How do you bind a surface that puts greasy side chains right beside acidic ones? That is the problem at this site on an archaeal polymerase nucleotidyl transferase domain-containing protein. Burying nonpolar surface generally pays, while burying a charge without a partner generally costs, and here the two sit close together. The binding effects below may be plausible, but they and the structures behind them are computed, not measured.

The target sequence: MMAELRRVRLSQRQKRELIRYLRGLKKELGDVEVYLFGSRVYGTPLVDSDLDMLVVSEALGRRGFIENMMVLSSLWDGSYTIEIFPYTPSQIRQYRGRKTIIHEALTKGVRIKL

The starting binder, an 86-residue helical miniprotein: NEEEDLKELYRLIKALIKSSGGKDFKPDKETAEKLIDMADSLSKDTDDEELKEFYEFIKSVIKSGNSDYEQLYKFLKVILKLYFNR

The two are predicted to dock like this:
Amino acid sequence: MMAELRRVRLSQRQKRELIRYLRGLKKELGDVEVYLFGSRVYGTPLVDSDLDMLVVSEALGRRGFIENMMVLSSLWDGSYTIEIFPYTPSQIRQYRGRKTIIHEALTKGVRIKL
Amino acid sequence: NEEEDLKELYRLIKALIKSSGGKDFKPDKETAEKLIDMADSLSKDTDDEELKEFYEFIKSVIKSGNSDYEQLYKFLKVILKLYFNR
């Protein structure tokens, strides 16, 4: 997991916070793929830049989009801001050609299979 | 248009958060009514189920007197990126 985060513009402390969160995602969702994207991956981040995160899991089909955002946000206790884009694999297949940000995350992002 | 209306909603919520200086605040009655009216109009005009769910969520939070506008702000940022890539 730490090797996968080599491309992500975070301090070592921030990476440890992220790893803790990703373990929480696995516990909450079971099988999950995460795509880290945005300025922290392929840009020049500012100190307070968000970390953009596409979260893909079949388990997200149990709730609506907003409820998923609330649940997954509640697991975060790190020192910086994350932005969560929660989708099922089916939604990803439907949306990747229709939502530019999803296509960007899938093609330029750091993929982490949990 | 939907994009400009959503950006205006974003600006109003951001201003509200800034003026509060913290958590556990509520907008004045006029501001709350404006936010509810904006969200209601957006909900009626959109044919996207995720956006409709989000606009109904905005109305629900404001009507309940829940002051978690930081959460609304964060979700607004995600919605703008998803639908308008701005």

On the target, F65, I66, M69 and M70 make a hydrophobic helical face, and nearby strands present F85 and Y87 along with the acidic D52 and E83. The binder meets them with helices 3 and 4. Each variant is built on the best design so far, the incumbent, and compared with it.

## Variant 1: positions 50 and 75

Flagging E to M at position 50 with F to W at position 75: probably much looser than the incumbent. The binder's E50, on helix 3, lies against target F65, Y87 and Y95, while F75, on helix 4, covers target I66, M69 and M70. The variant has no reliable docked model. The larger tryptophan may crowd that face, but the two substitutions can't be separated, and neither is kept.

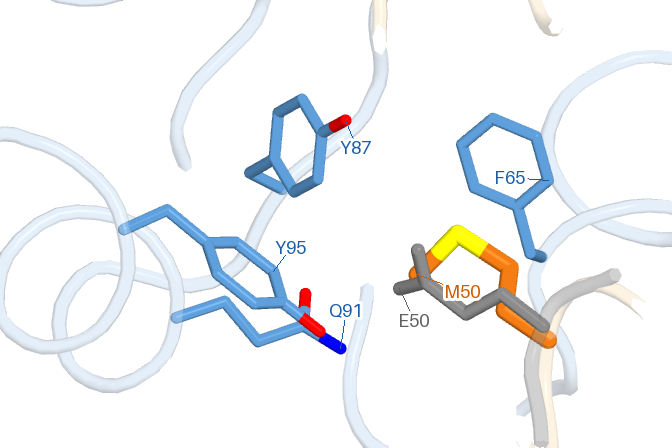
E to M at position 50 near target F65, Y87 and Y95, with the old side chain gray, the new one orange and target residues blue. In every panel, a dashed line is a polar contact in that particular model; a bond that most other predictions lack is treated as absent in the text.

## Variant 2: position 82

For L to D at position 82, the predicted outcome is a large loss of affinity. The binder's L82, on helix 4, nestles among target F65, F85, Y87 and I102, and with aspartate the placement becomes uncertain. Presumably a carboxylate pays heavily to shed its water in such nonpolar surroundings. Leucine stays.

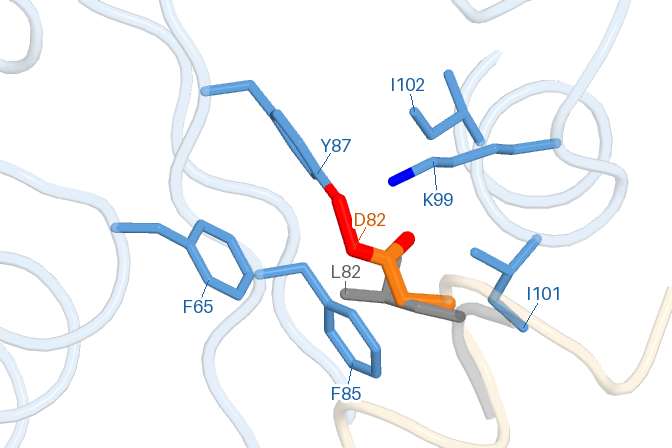
L to D at position 82, with target F65, F85, Y87 and I102.

## Variant 3: position 77

Should K to Q at position 77 be made, recognition of the target is expected to continue essentially unaltered. The binder's K77, on helix 4, forms salt bridges to target D50 and E83, whereas glutamine only grazes E83. Binder K81 meanwhile picks up target I101. That may compensate, or the lost bridges may be worth little in competition with water. The incumbent keeps its lysine.

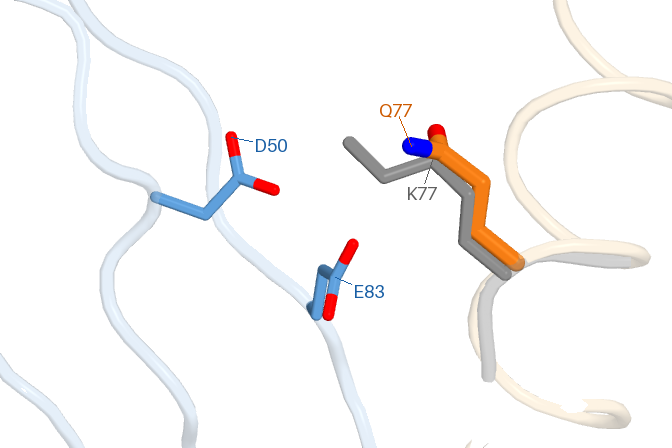
K to Q at position 77, with target D50 and E83.

## Variant 4: position 81

Honestly, the mutant with K to I at position 81 looks like a big step backward in predicted binding. One helical turn along from K77, the binder's K81 pairs with target D52 and E83 and rests on F85. With isoleucine, no convincing complex emerges. Lysine probably suits this spot because its carbon chain can lie on the ring while its charged tip reaches the acids, so it stays.

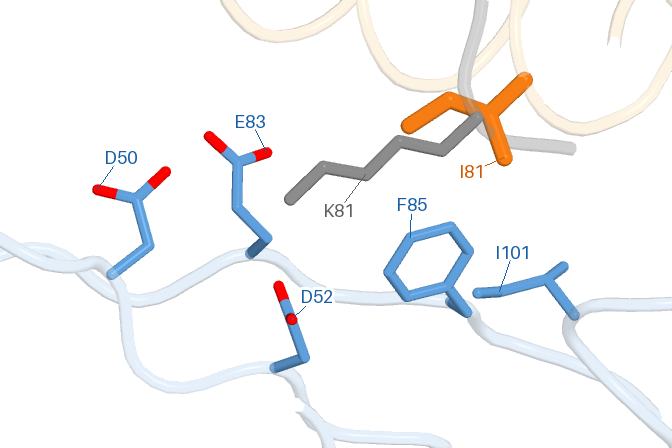
K to I at position 81, with target D52, E83 and F85.

## Variant 5: position 74

The binder bearing K to S at position 74 outperforms the incumbent in predicted binding. Its K74, on helix 4, has no persistent contact with the target, and serine merely brushes target I82. Those contacts don't explain the gain, though removing a long side chain might ease the approach. This becomes the incumbent.

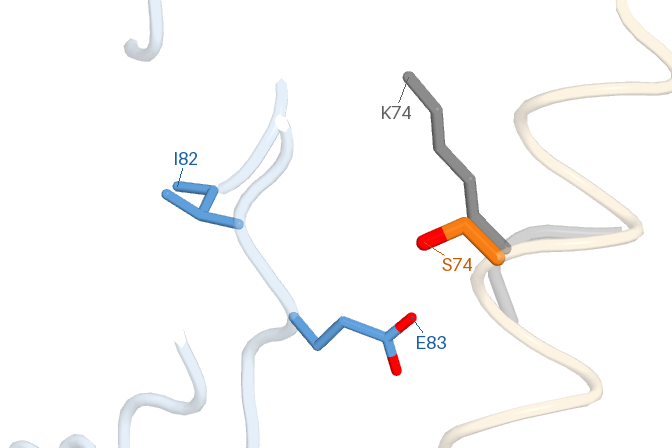
K to S at position 74, with target I82 and E83.

## Variant 6: position 53

Flagging E to Q at position 53: probably indistinguishable from the incumbent in binding. The binder's E53, on helix 3, touches target G64 and I66 and hydrogen-bonds to the backbone of F65 and I66. Glutamine keeps only the bond to F65, and binder I79 loses its contact with that residue. A neutral hydrogen-bonding group appears to be enough here, but with no gain, glutamate remains.

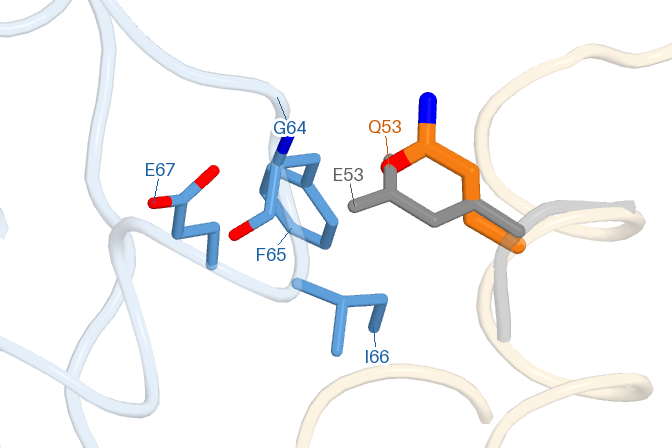
E to Q at position 53, with target G64, F65, I66 and E67.

## Variant 7: position 53 again

For E to I at position 53, the predicted outcome is a loss of affinity. Isoleucine gives up the backbone hydrogen bonds and only skims target I66, and binder I79 again loses target F65. Since glutamine tolerates that same I79 change, the missing polar group is the likelier cause. Backbone NH groups at the start of a helix need acceptors, which E and Q offer and I cannot. E53 stays.

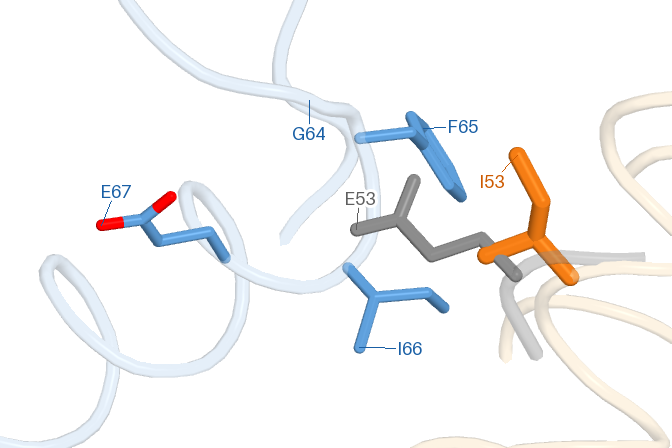
E to I at position 53, with target G64, F65, I66 and E67.

## Variant 8: position 50

Should E to D at position 50 be made, recognition of the target is predicted to improve. In the current incumbent, binder E50 contacts only target F65, and aspartate does the same. The difference lies nearby, where binder E53 adds a hydrogen bond to the backbone of target E67. The shorter side chain may let helix 3 settle more favorably. The new incumbent carries S74 and D50.

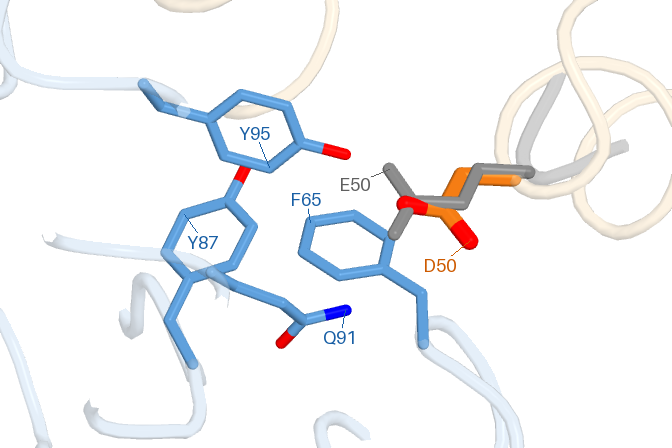
E to D at position 50, with target F65, Y87 and Y95.

## Variant 9: position 51

Honestly, the mutant with L to D at position 51 looks like a major step backward for predicted affinity. The binder's L51, on helix 3, makes no lasting target contact, yet the variant has no dependable binding mode. Interface contacts can't account for that. Leucine may support the binder's own fold, which a charged, poor helix former could disturb. It is retained.

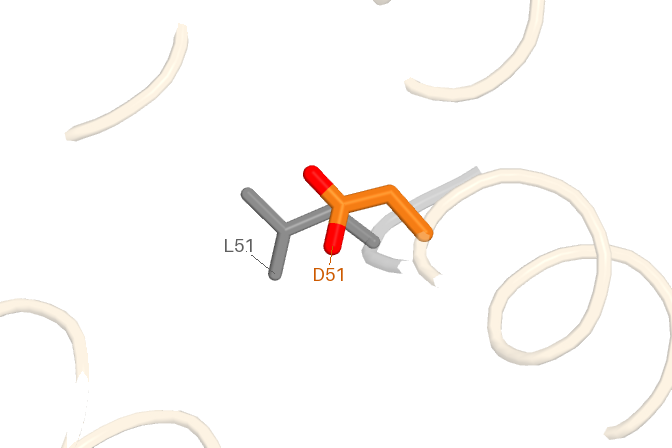
L to D at position 51, with no target residue close enough to be drawn.

## Variant 10: positions 29 and 54

The binder bearing K to D at position 29 and F to I at position 54 badly underperforms the incumbent in the prediction. Its K29, on helix 2, has no stable target contact, while F54, on helix 3, presses against target I66. The variant can't be placed with confidence. Losing the ring is the more obvious suspect, but this pair alone can't show that. Both substitutions are dropped.

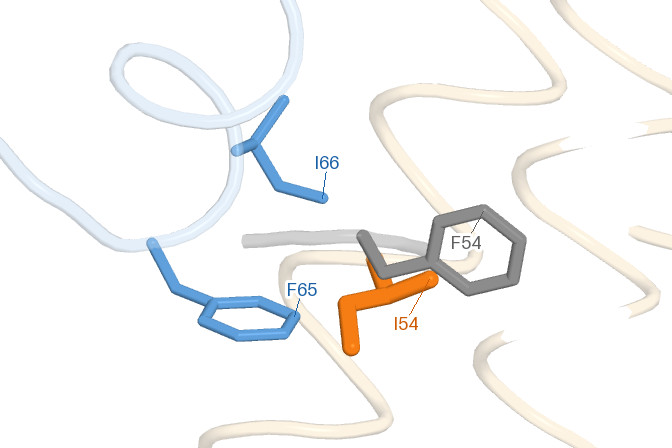
F to I at position 54, with target F65 and I66.

## Variant 11: position 82 again

Flagging L to W at position 82: probably far looser than the incumbent. Leucine's contacts with target F65, F85, Y87 and I102 give way to an unresolved docking arrangement. Tryptophan is hydrophobic but much bulkier, so alongside the aspartate result, this suggests a pocket that selects for both size and nonpolar character. L82 stays.

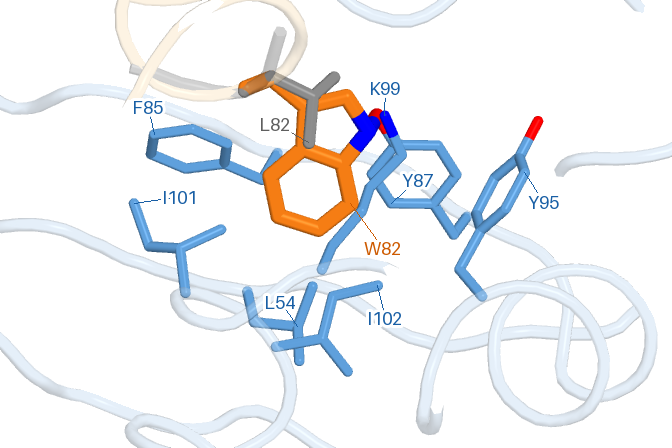
L to W at position 82, with target F85, Y87, K99, I101 and I102.

## Variant 12: position 54

For F to I at position 54 on its own, the predicted outcome is a large loss of affinity. Binder F54 normally meets target I66, and again isoleucine yields no trustworthy complex. This substitution is therefore sufficient to explain variant 10, leaving the effect at position 29 unknown. A branched side chain seems a poor stand-in for the flat ring, which is kept.

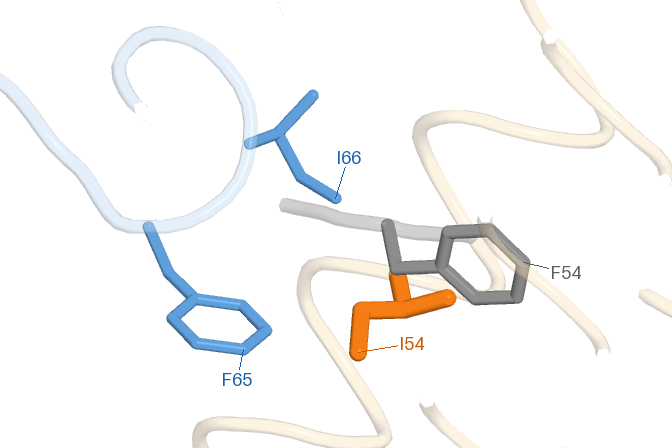
F to I at position 54 as a single substitution, with target F65 and I66.

## Variant 13: positions 75 and 83

Should F to R at position 75 and Y to F at position 83 be made, recognition of the target is expected to deteriorate sharply. Binder F75 spans target I66, M69 and M70, while Y83, at the end of helix 4, now only grazes target K99. The variant's docking is uncertain. Putting a charge on the hydrophobic face seems the likelier problem, though neither substitution is isolated. Neither is kept.

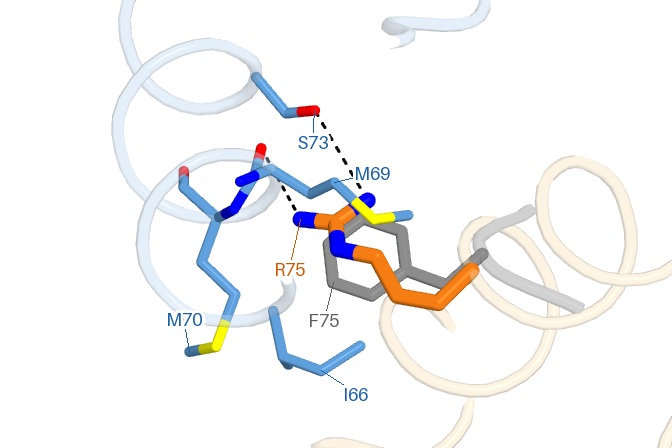
F to R at position 75, with target I66, M69, M70 and S73.

## Variant 14: position 54 again

Honestly, the mutant with F to L at position 54 looks like a big step backward in modelled binding. Leucine still touches target I66, as phenylalanine does, so the contacts don't explain the drop. With both aliphatic replacements faring poorly, I'd infer that the ring's size and shape matter, perhaps for bracing the binder's helices too. F54 remains.

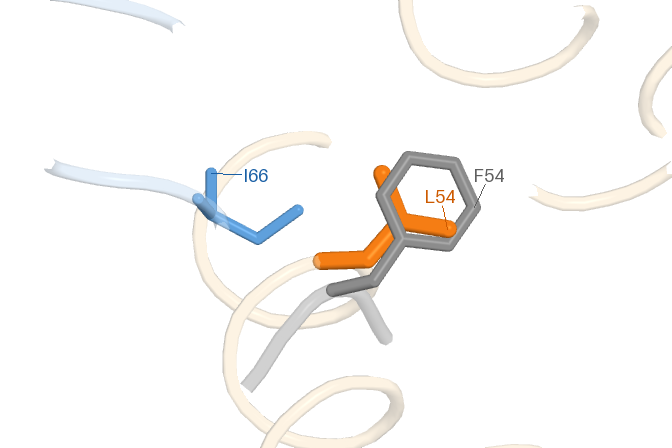
F to L at position 54, with target I66.

## Variant 15: positions 57 and 81

The binder bearing F to Y at position 57 and K to F at position 81 is predicted to underperform the incumbent by a wide margin. Its Y57, on helix 3, preserves the contacts with target I66 and M70. F81 keeps target I101 but loses F85 and the salt bridges to D52 and E83. Together with the isoleucine result, that points toward the lost lysine. The pair is discarded.

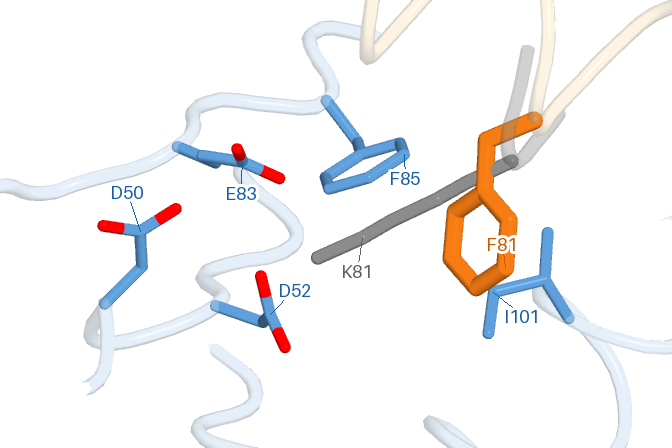
K to F at position 81, with target D52, E83, F85 and I101.

## Variant 16: positions 50 and 57

Flagging D to I at position 50 with F to Y at position 57: probably tighter than the incumbent. Binder I50 meets target F65 as aspartate does, and Y57 still covers target I66 and M70. The partners are unchanged, though a nonpolar side chain plausibly suits the F65 ring better. Neither substitution can take sole credit, but tyrosine is evidently acceptable here, which strengthens the case against F81 in variant 15. Both are carried forward.

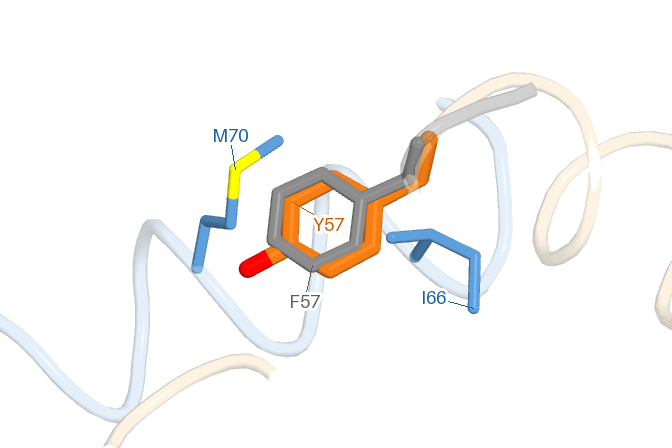
F to Y at position 57, with target I66 and M70.

## Variant 17: positions 51 and 71

For L to D at position 51 with Q to F at position 71, the predicted outcome is a large loss of affinity. Binder position 51 still has no steady target partner. On helix 4, Q71 only brushes target M70, whereas F71 reaches I66, M69 and M70. Binder D48 also gains a hydrogen bond and packing with target Y95, and I50 gains target Y87. Against that, binder E53 loses its bond to the target E67 backbone, and L82 loses target F65.

New contacts evidently don't guarantee a better prediction. Aspartate at 51 is already damaging alone, so F71 can't be judged, and neither is kept.

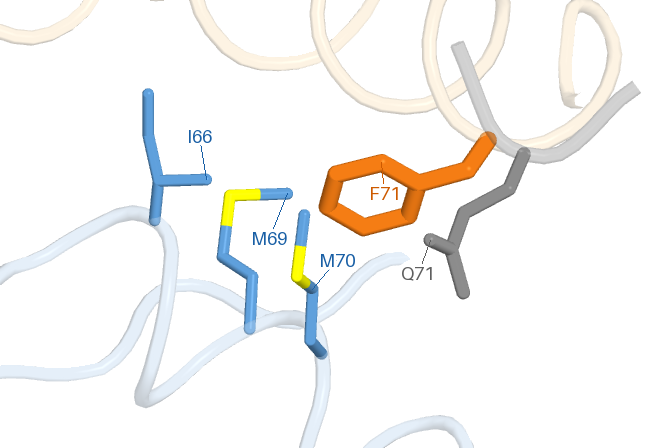
Q to F at position 71, with target I66, M69 and M70.

## What the target wants

The best design overall is variant 16, whose sequence is: NEEEDLKELYRLIKALIKSSGGKDFKPDKETAEKLIDMADSLSKDTDDEILKEFYEYIKSVIKSGNSDYEQLYSFLKVILKLYFNR

Relative to the start, it has E to I at position 50, F to Y at position 57 and K to S at position 74. It is predicted to bind far better, with a confidently modelled interface.

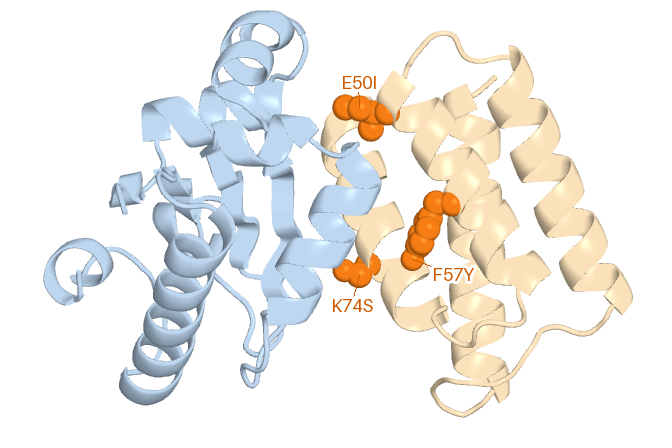
The final complex, with the target pale blue, the binder pale orange and the side chains that differ from the start as orange spheres.

The predictions favor aromatic cover for target I66, M69 and M70, supplied by binder F54, F75 and either F or Y at 57. They favor a medium-sized hydrophobe, leucine, at binder position 82, among target F65, F85 and I102. Binder V78, never varied, sits between the target's helix and strand, and I50 adds contact with F65.

Among polar positions, the predictions favor a hydrogen-bond acceptor at binder 53 for the backbone around target F65. They also favor lysine at 81, which in the final model bridges to target D50 and D52 while lying on F85 and I101. The charge at binder 77 looks dispensable, and serine is preferred to lysine at 74.

On these predictions, avoid charge or extra bulk at binder position 82, aliphatic replacements at 54, hydrophobes at 53 or 81, and aspartate at 51, even though that position has no steady contact with the target. Be cautious at 75 as well, where both replacements fare badly but are only tested alongside other substitutions.